# Designing a nanobody against a cyclophilin TM1367-like protein

The target is a cyclophilin TM1367-like domain-containing protein, or possibly one domain of it: MKIRITAGTVSVEAELASTPCAGAVAGVLPVTTSPNEWGDEFYFEVPVHMPLDNTATREVKAGDIGYWPPGNAVAIFFGPTPLSTGQDPVPASEVNIIGRITSDPGSLRNARGAGSIRLEPET

The starting binder is a 117-residue nanobody: EVQLVESGGGLVQTGGSLRLSCTASGSISSFFLIGWYRQVPGTQYELVAGILSRGSIYYEDSVKGRFTISRDNAKNTLYLQMNSLKPEDTGMYYCAGIGNRFVPDSWGQGTQVTVSS

Co-folded model of the target and the binder:
Amino acid sequence: MKIRITAGTVSVEAELASTPCAGAVAGVLPVTTSPNEWGDEFYFEVPVHMPLDNTATREVKAGDIGYWPPGNAVAIFFGPTPLSTGQDPVPASEVNIIGRITSDPGSLRNARGAGSIRLEPET
Amino acid sequence: EVQLVESGGGLVQTGGSLRLSCTASGSISSFFLIGWYRQVPGTQYELVAGILSRGSIYYEDSVKGRFTISRDNAKNTLYLQMNSLKPEDTGMYYCAGIGNRFVPDSWGQGTQVTVSS
Repeated sequence: MKIRITAGTVSVEAELASTPCAGAVAGVLPVTTSPNEWGDEFYFEVPVHMPLDNTATREVKAGDIGYWPPGNAVAIFFGPTPLSTGQDPVPASEVNIIGRITSDPGSLRNARGAGSIRLEPET
Repeated sequence: EVQLVESGGGLVQTGGSLRLSCTASGSISSFFLIGWYRQVPGTQYELVAGILSRGSIYYEDSVKGRFTISRDNAKNTLYLQMNSLKPEDTGMYYCAGIGNRFVPDSWGQGTQVTVSS
């Protein structure tokens, strides 16, 4: 499923996977909310209650979109987090991989401090 | 910024117990997650246990049934009761608050836990 992510004035294109968790997140779109920041990660709660699945990993890359069950949160990774030792993001704990940014994830650095983030199906 | 100070680490034998404490300079209930991370130097931090702002509790699978996280909001103190300790539990334990749009992150300096075989 193709989606658009808009944080402040910055927009990126992404694709959600076809897993049950990704489908549950797709089912609550569009979402407009206030993002939290954790290094080069935006995260926010969604009304989705899914366990870790067979995509669960701590090995994520910039551009990955994850679902973090402890907080019922979508996480959008675009660079290092506070736990990172290098250039790759490191999540707080395992996340389900639910999608990936297909444009330039690094452009989201220009959206730090944004008051809103919107995820919506691409038409 | 809330300051976090850990105590209660030490050397114990396999099967032993320790109780970690984390005293905060302010409210610990404002964090998105307040919890315990552990690290062997040169490795990634591992979230061991946490309490989310809505009150739900997370445990890593390897510590479930052995560790109990709790807090005393009146004392701004977080606890980790660690029972049935294994050598694999050895590491530096950090009290950490994961922030949100209202509250910045906070990390303690760590307390060493060493479990001998």

The site on the target includes the aromatic strand residues W38, Y43 and W68, the acidic E45, a helical stretch from P69 to G71, and loop residues such as L83, A92 and S93. Both chains are numbered sequentially, with no antibody scheme, and the nanobody's three variable loops are called CDR1, CDR2 and CDR3.

Every structure here is a model, and every effect on binding comes from a computed score of the interface rather than a measurement. Each mutant is made from the current lead, meaning the best design so far, and compared with it.

1. What does Y58->F + G99->D do to the starting design? The model cannot place that design reliably on the target, so Y58 in CDR2 and G99 in CDR3 have no known partners. The mutant is predicted to bind worse. Its placement is also uncertain, and the effects of removing a hydroxyl and adding a charge cannot be separated.

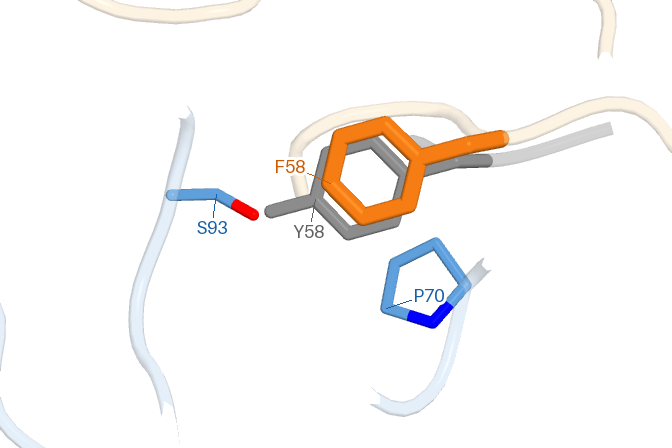
Y58->F is shown with the old side chain in gray, the new one in orange, and target P70 and S93 in blue. In every panel, a dashed line is a polar contact in that particular model; a bond that most other predictions lack is treated as absent in the text.

2. How does F32->I + R54->S compare? Neither F32 in CDR1 nor R54 in CDR2 has contacts that can be trusted in the starting model. The pair is inferior by the score. It gives up an aromatic ring and a positive charge, but without a dependable structure the cause stays open.

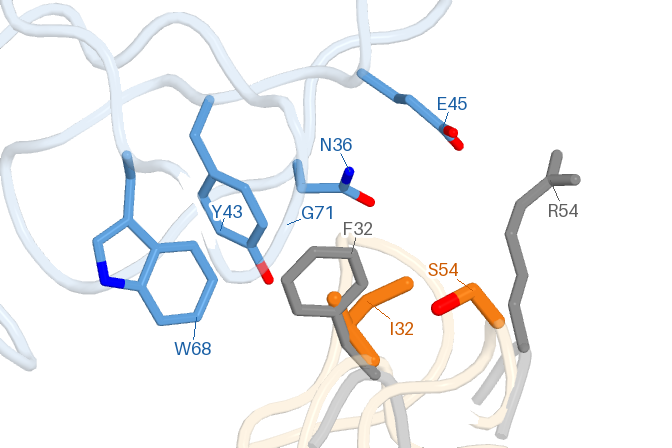
F32->I + R54->S appears with target N36, Y43, E45, W68 and G71.

3. What about R101->L alone? This CDR3 arginine likewise has no assignable partner. Exchanging it for a hydrophobic leucine is predicted to impair binding. The nanobody still has no settled position, so there are no contacts to explain why.

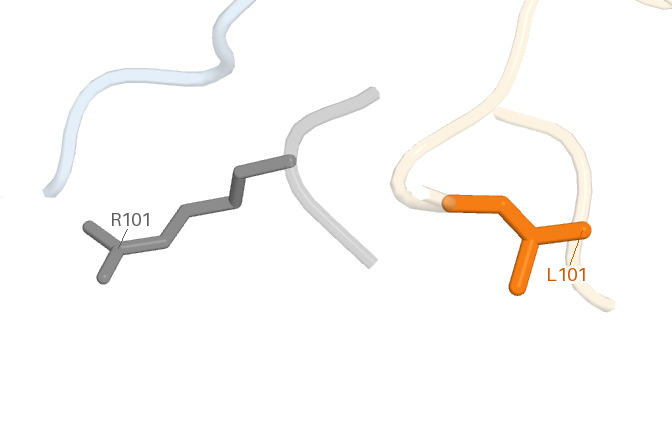
R101->L is shown with the old binder laid onto the new pose and no target residue near enough to draw.

4. What happens with L52->N + F102->R? Two hydrophobic residues with no established contacts, in CDR2 and CDR3, become polar. The modelled interaction gets much stronger, and this mutant becomes the current lead. The nanobody now docks in a definite way, with N52 hydrogen bonding to the backbone of target P70 and R102 making no lasting contact. The new bond may help anchor CDR2, but neither replacement is tested alone, so the credit belongs to the pair.

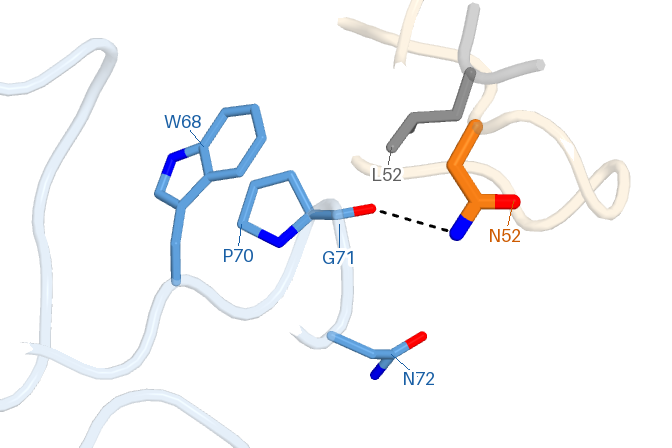
L52->N is shown beside target W68, P70, G71 and N72.

5. Does P104->Y change anything? In the current lead, this CDR3 proline has no consistent contact with the target. The mutant is predicted to bind worse. Tyrosine finds no regular partner either, so contacts do not explain the result, though proline's rigidity may help shape the loop.

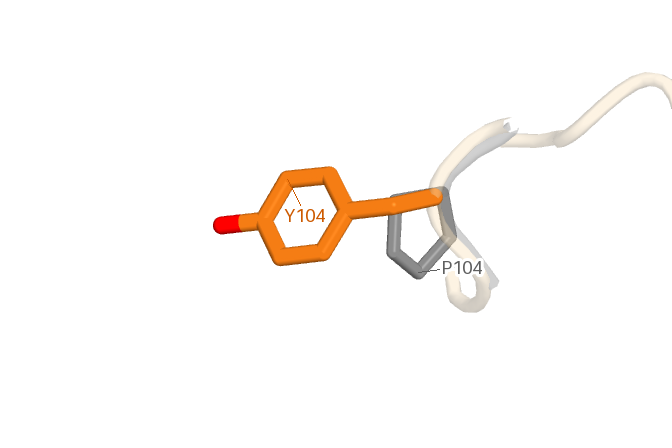
P104->Y appears with no target residue within drawing range.

6. What is the effect of N100->E + R101->G? N100 grazes target N36 and Y43. R101 rests against target S34, hydrogen bonds to the backbone of P35, and uses its own backbone to bond with N36. The mutant is far inferior by the score, and the model can no longer place it reliably. Lost arginine contacts, an added negative charge or a looser loop could each contribute.

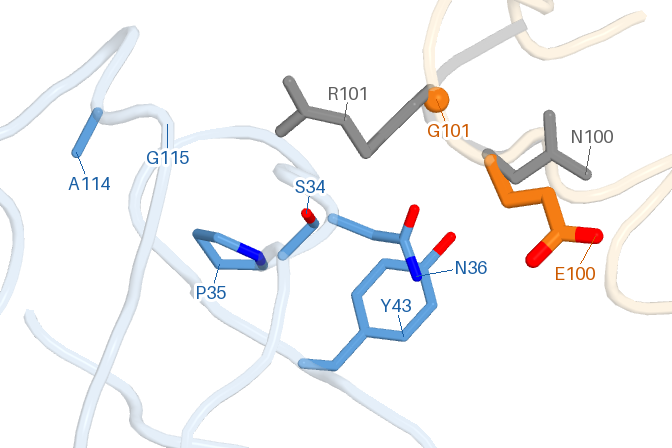
N100->E + R101->G is shown with target S34, P35, N36, Y43, A114 and G115.

7. How does Y58->L fare? The binder's tyrosine lies against target P70. The replacement is predicted to impair binding severely, and the docking becomes uncertain. Aromatic rings often stack well on proline, and a branched leucine probably cannot supply the same flat face.

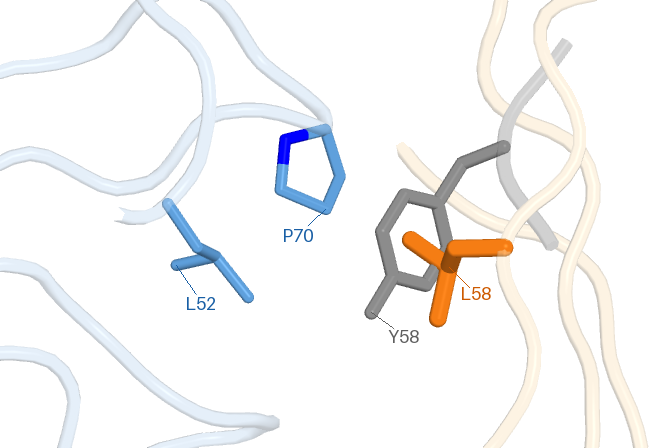
Y58->L is drawn near the target's L52 and P70.

8. What comes of L33->I, a swap between isomers? L33 in CDR1 sits against target W68 and P70. The modelled interaction gets weaker. Isoleucine keeps both partners, but binder L47 loses contact with target S93, and N52 loses its bond to P70. Branching closer to the backbone may nudge the surrounding interface out of position.

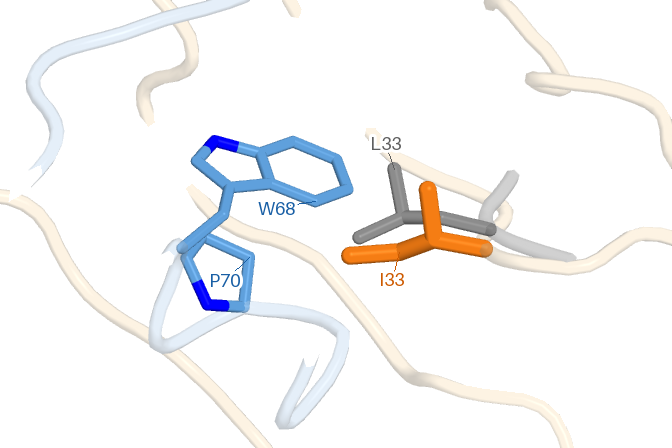
L33->I appears beside target W68 and P70.

9. What does I98->F do? I98 in CDR3 only brushes target Y43. The mutant is predicted to bind better and becomes the current lead. F98 nestles against target W38, W68 and A92, and the binder's framework residue Y37 gains packing against A92. The hydrogen bonds from N52 to target P70 and from R101 to target P35 and N36 disappear, which suggests that filling this aromatic patch outweighs them.

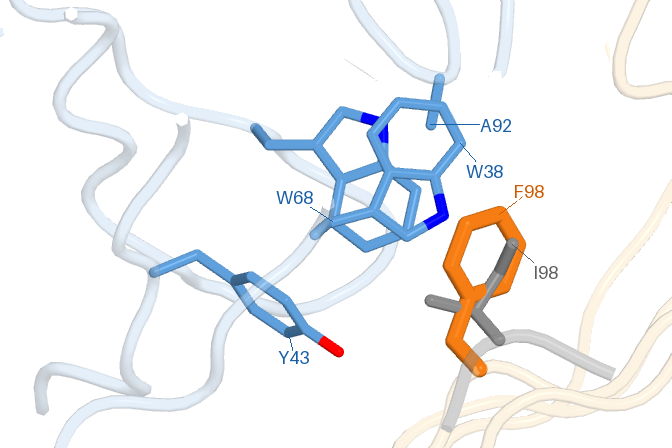
I98->F is shown among target W38, Y43, W68 and A92.

10. How does the design respond to R101->S? The arginine now makes only light contact with target S34, P35, N36, A114 and G115. The modelled interaction gets much weaker. Serine does form a hydrogen bond to N36 through its backbone, so the contacts explain little. Arginine's reach or charge may matter, which would also fit the earlier mutants carrying leucine or glycine here.

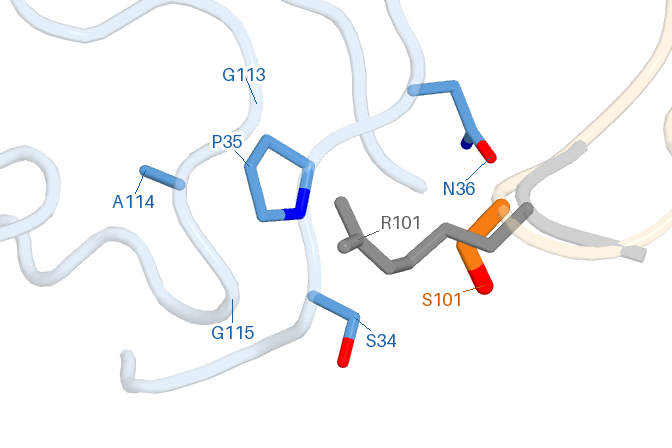
R101->S appears with target S34, P35, N36, G113, A114 and G115.

11. What difference does Y58->W make? Y58 still leans on target P70. Predicted binding is essentially unchanged, and the current lead stays. Tryptophan covers target P69 as well as P70, while binder Y37 loses its packing against target A92. The gain and loss may cancel, with the larger ring otherwise doing the same job as tyrosine.

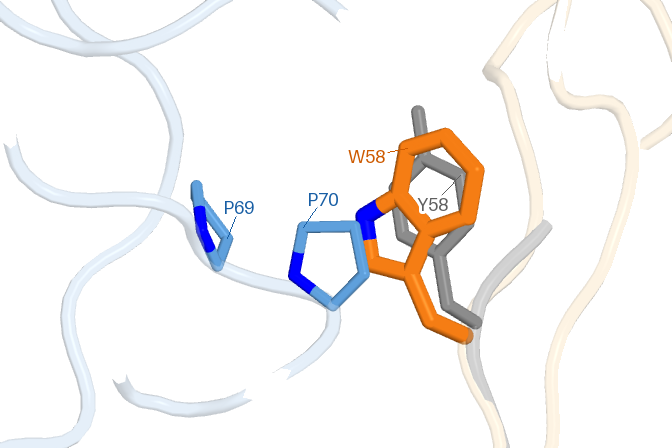
Y58->W is drawn beside target P69 and P70.

12. What follows from F32->R + L33->F? F32 lies against target Y43, E45, W68, G71 and A73, while L33 touches W68 and P70. This mutant is predicted to bind far worse and has no dependable placement. Putting a charge on a largely aromatic surface may be costly, as may crowding position 33, but the two effects cannot be told apart.

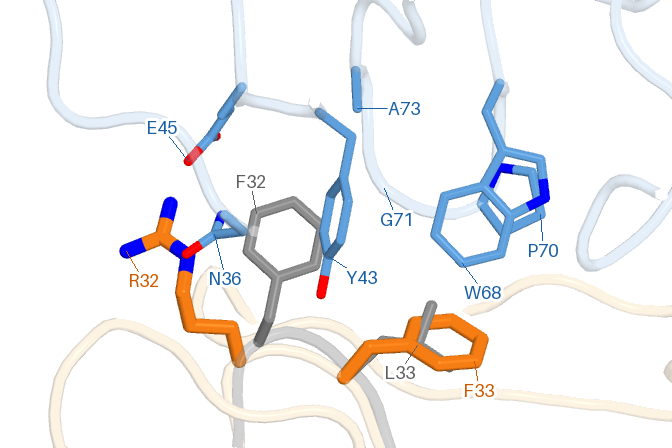
F32->R + L33->F is laid onto the earlier design's pose, with target N36, Y43, E45, W68, P70, G71 and A73.

13. How does F98->V compare with the current lead? The phenylalanine spans target W38, W68 and A92. Valine is far inferior by the score, and the model loses confidence in where the nanobody sits. Like the original isoleucine, valine is probably too short to reach the two tryptophans.

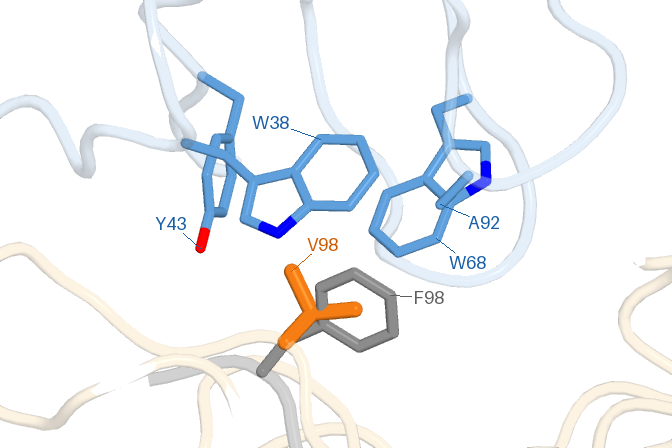
F98->V is shown with target W38, Y43, W68 and A92.

14. And F98->L? It replaces the same ring, with the same three partners. The modelled interaction gets much weaker. Leucine reaches target W38 and W68 but not A92, and binder Y37 loses a hydrogen bond to the A92 backbone. New bonds from N52 to target P70 and from D105 to target W38 do not compensate. The patch seems to need a broad ring as well as hydrophobicity.

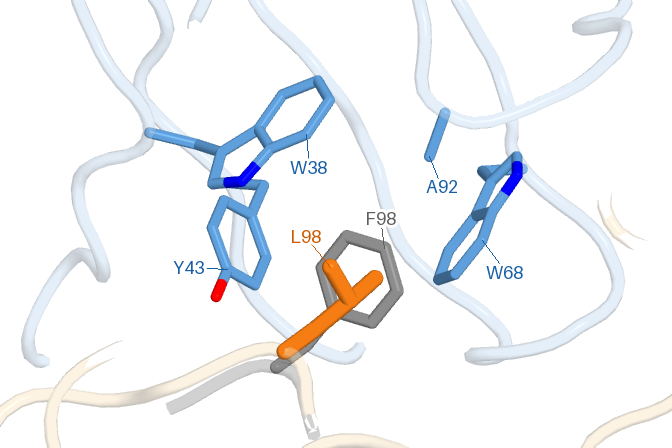
F98->L appears among target W38, Y43, W68 and A92.

15. What does R54->S do on its own? R54 lies along target E45 and forms a salt bridge with it. The replacement is predicted to impair binding greatly. Serine hydrogen bonds to E45, and other bonds appear from binder Y45, R101 and D105 to target R58, P35 and W38, respectively. Meanwhile binder Y37, Y45 and L47 lose their packing against target A92, L83 and S93. The charge pair may hold the nanobody at an angle that lets its framework lie snugly.

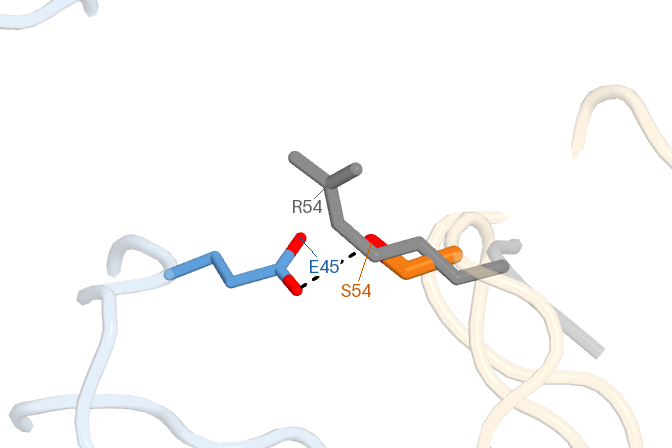
R54->S is drawn next to target E45.

16. What about reversing a charge with D105->R? This CDR3 aspartate skims target W38 and Y43. The mutant is predicted to bind much worse, and its position on the target becomes unclear. Such faint contacts hardly account for this, although a long cation might crowd the aromatic patch or disturb a loop that already carries R101 and R102.

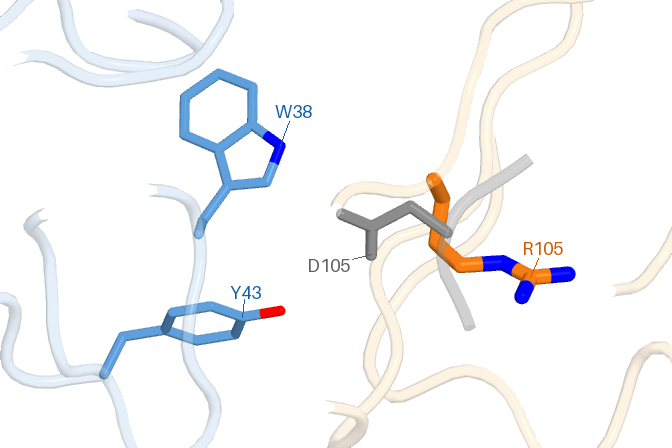
D105->R appears with target W38 and Y43.

17. How does Y58->H turn out? The tyrosine's partner remains target P70. Histidine is superior by the score, making this mutant the current lead. H58 keeps the proline contact, and N52 regains its hydrogen bond to the P70 backbone. Given the leucine and tryptophan results, a flat ring seems to be the requirement, and a compact one may let CDR2 settle more comfortably.

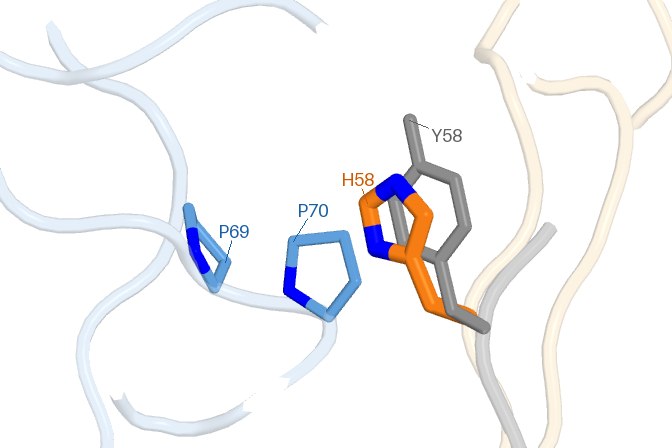
Y58->H is shown beside target P69 and P70.

18. What is the result of L33->M? The leucine is tucked against target W68 and P70. With methionine, the modelled interaction gets far weaker. Both contacts persist, but the bond from N52 to P70 is lost, as it is with isoleucine. Leucine's exact shape may matter, though the contacts alone do not explain so large a drop.

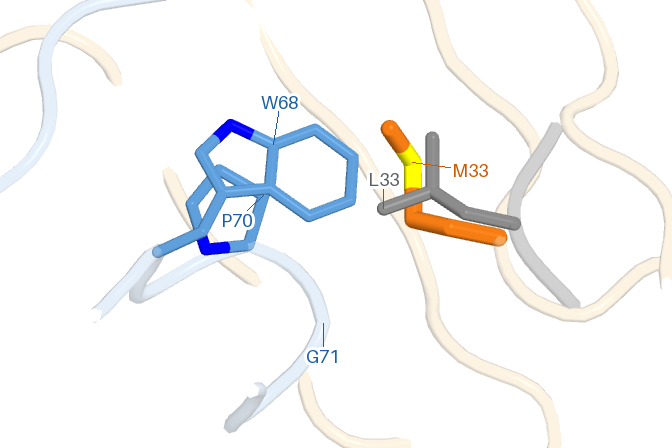
L33->M is drawn with target W68, P70 and G71.

19. What happens when G99->L adds a side chain? The glycine hydrogen bonds through its backbone to target Y43. Leucine is predicted to impair binding sharply, leaving no trustworthy docking. There may be no room for a side chain, or the loop may need glycine's unusual backbone angles. The earlier mutant containing G99->D fits either idea without testing it cleanly.

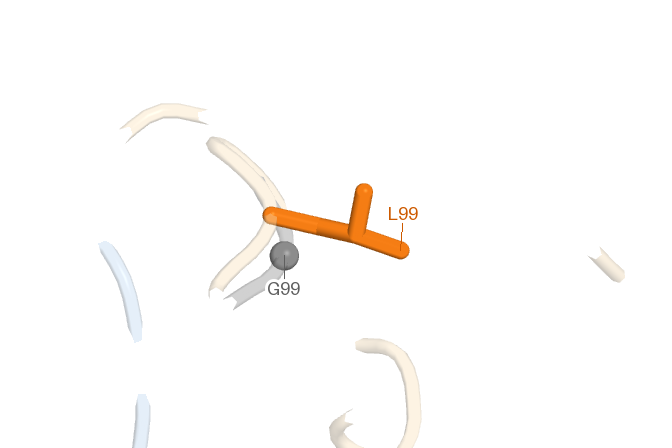
G99->L is shown with no target residue close enough to include.

The best design overall is mutant 17, which carries L52->N + Y58->H + I98->F + F102->R. It has a confidently modelled interface and is predicted to bind far better than the starting nanobody.

Its sequence is: EVQLVESGGGLVQTGGSLRLSCTASGSISSFFLIGWYRQVPGTQYELVAGINSRGSIHYEDSVKGRFTISRDNAKNTLYLQMNSLKPEDTGMYYCAGFGNRRVPDSWGQGTQVTVSS

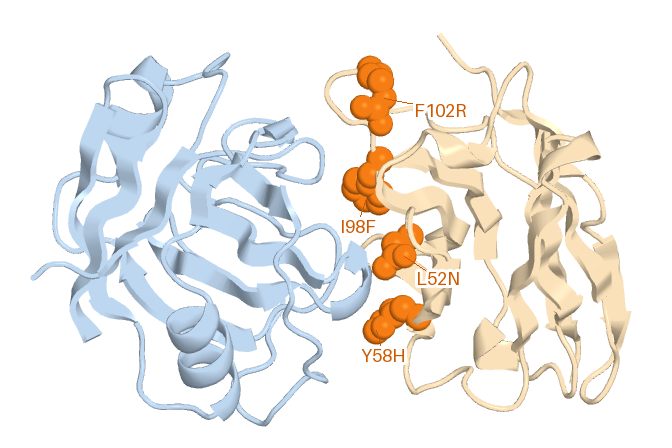
The whole final complex shows the target in pale blue and the binder in pale orange, with side chains that differ from the start as orange spheres.

The predictions favor a binder that covers the target's aromatic patch with closely fitting side chains. Phenylalanine at 98 bridges target W38, W68 and A92, F32 spreads across the surface around target Y43 and W68, and leucine at 33 fits against target W68 and P70. That proline is also best served by a flat ring at binder position 58, preferably histidine, and its backbone accepts a hydrogen bond from N52, whose benefit is seen only together with R102.

Around this core, the models favor arginine at 54 to pair with target E45, glycine at 99 with its backbone bond to target Y43, and arginine at 101, which in the final design bonds to the backbones of target A114 and G115. Framework residues Y37, Y45 and L47 add contacts with target A92, L83, P70 and S93. Binder E60 sits near the like-charged target E94, a possible repulsion that remains untested.

The predictions argue against aliphatic side chains at 58 or 98, isoleucine or methionine at 33, serine in place of R54 or R101, bulk at 99, tyrosine at 104 and arginine at 105. In these models, extra hydrogen bonds do not make up for losing a well-fitted ring or the salt bridge.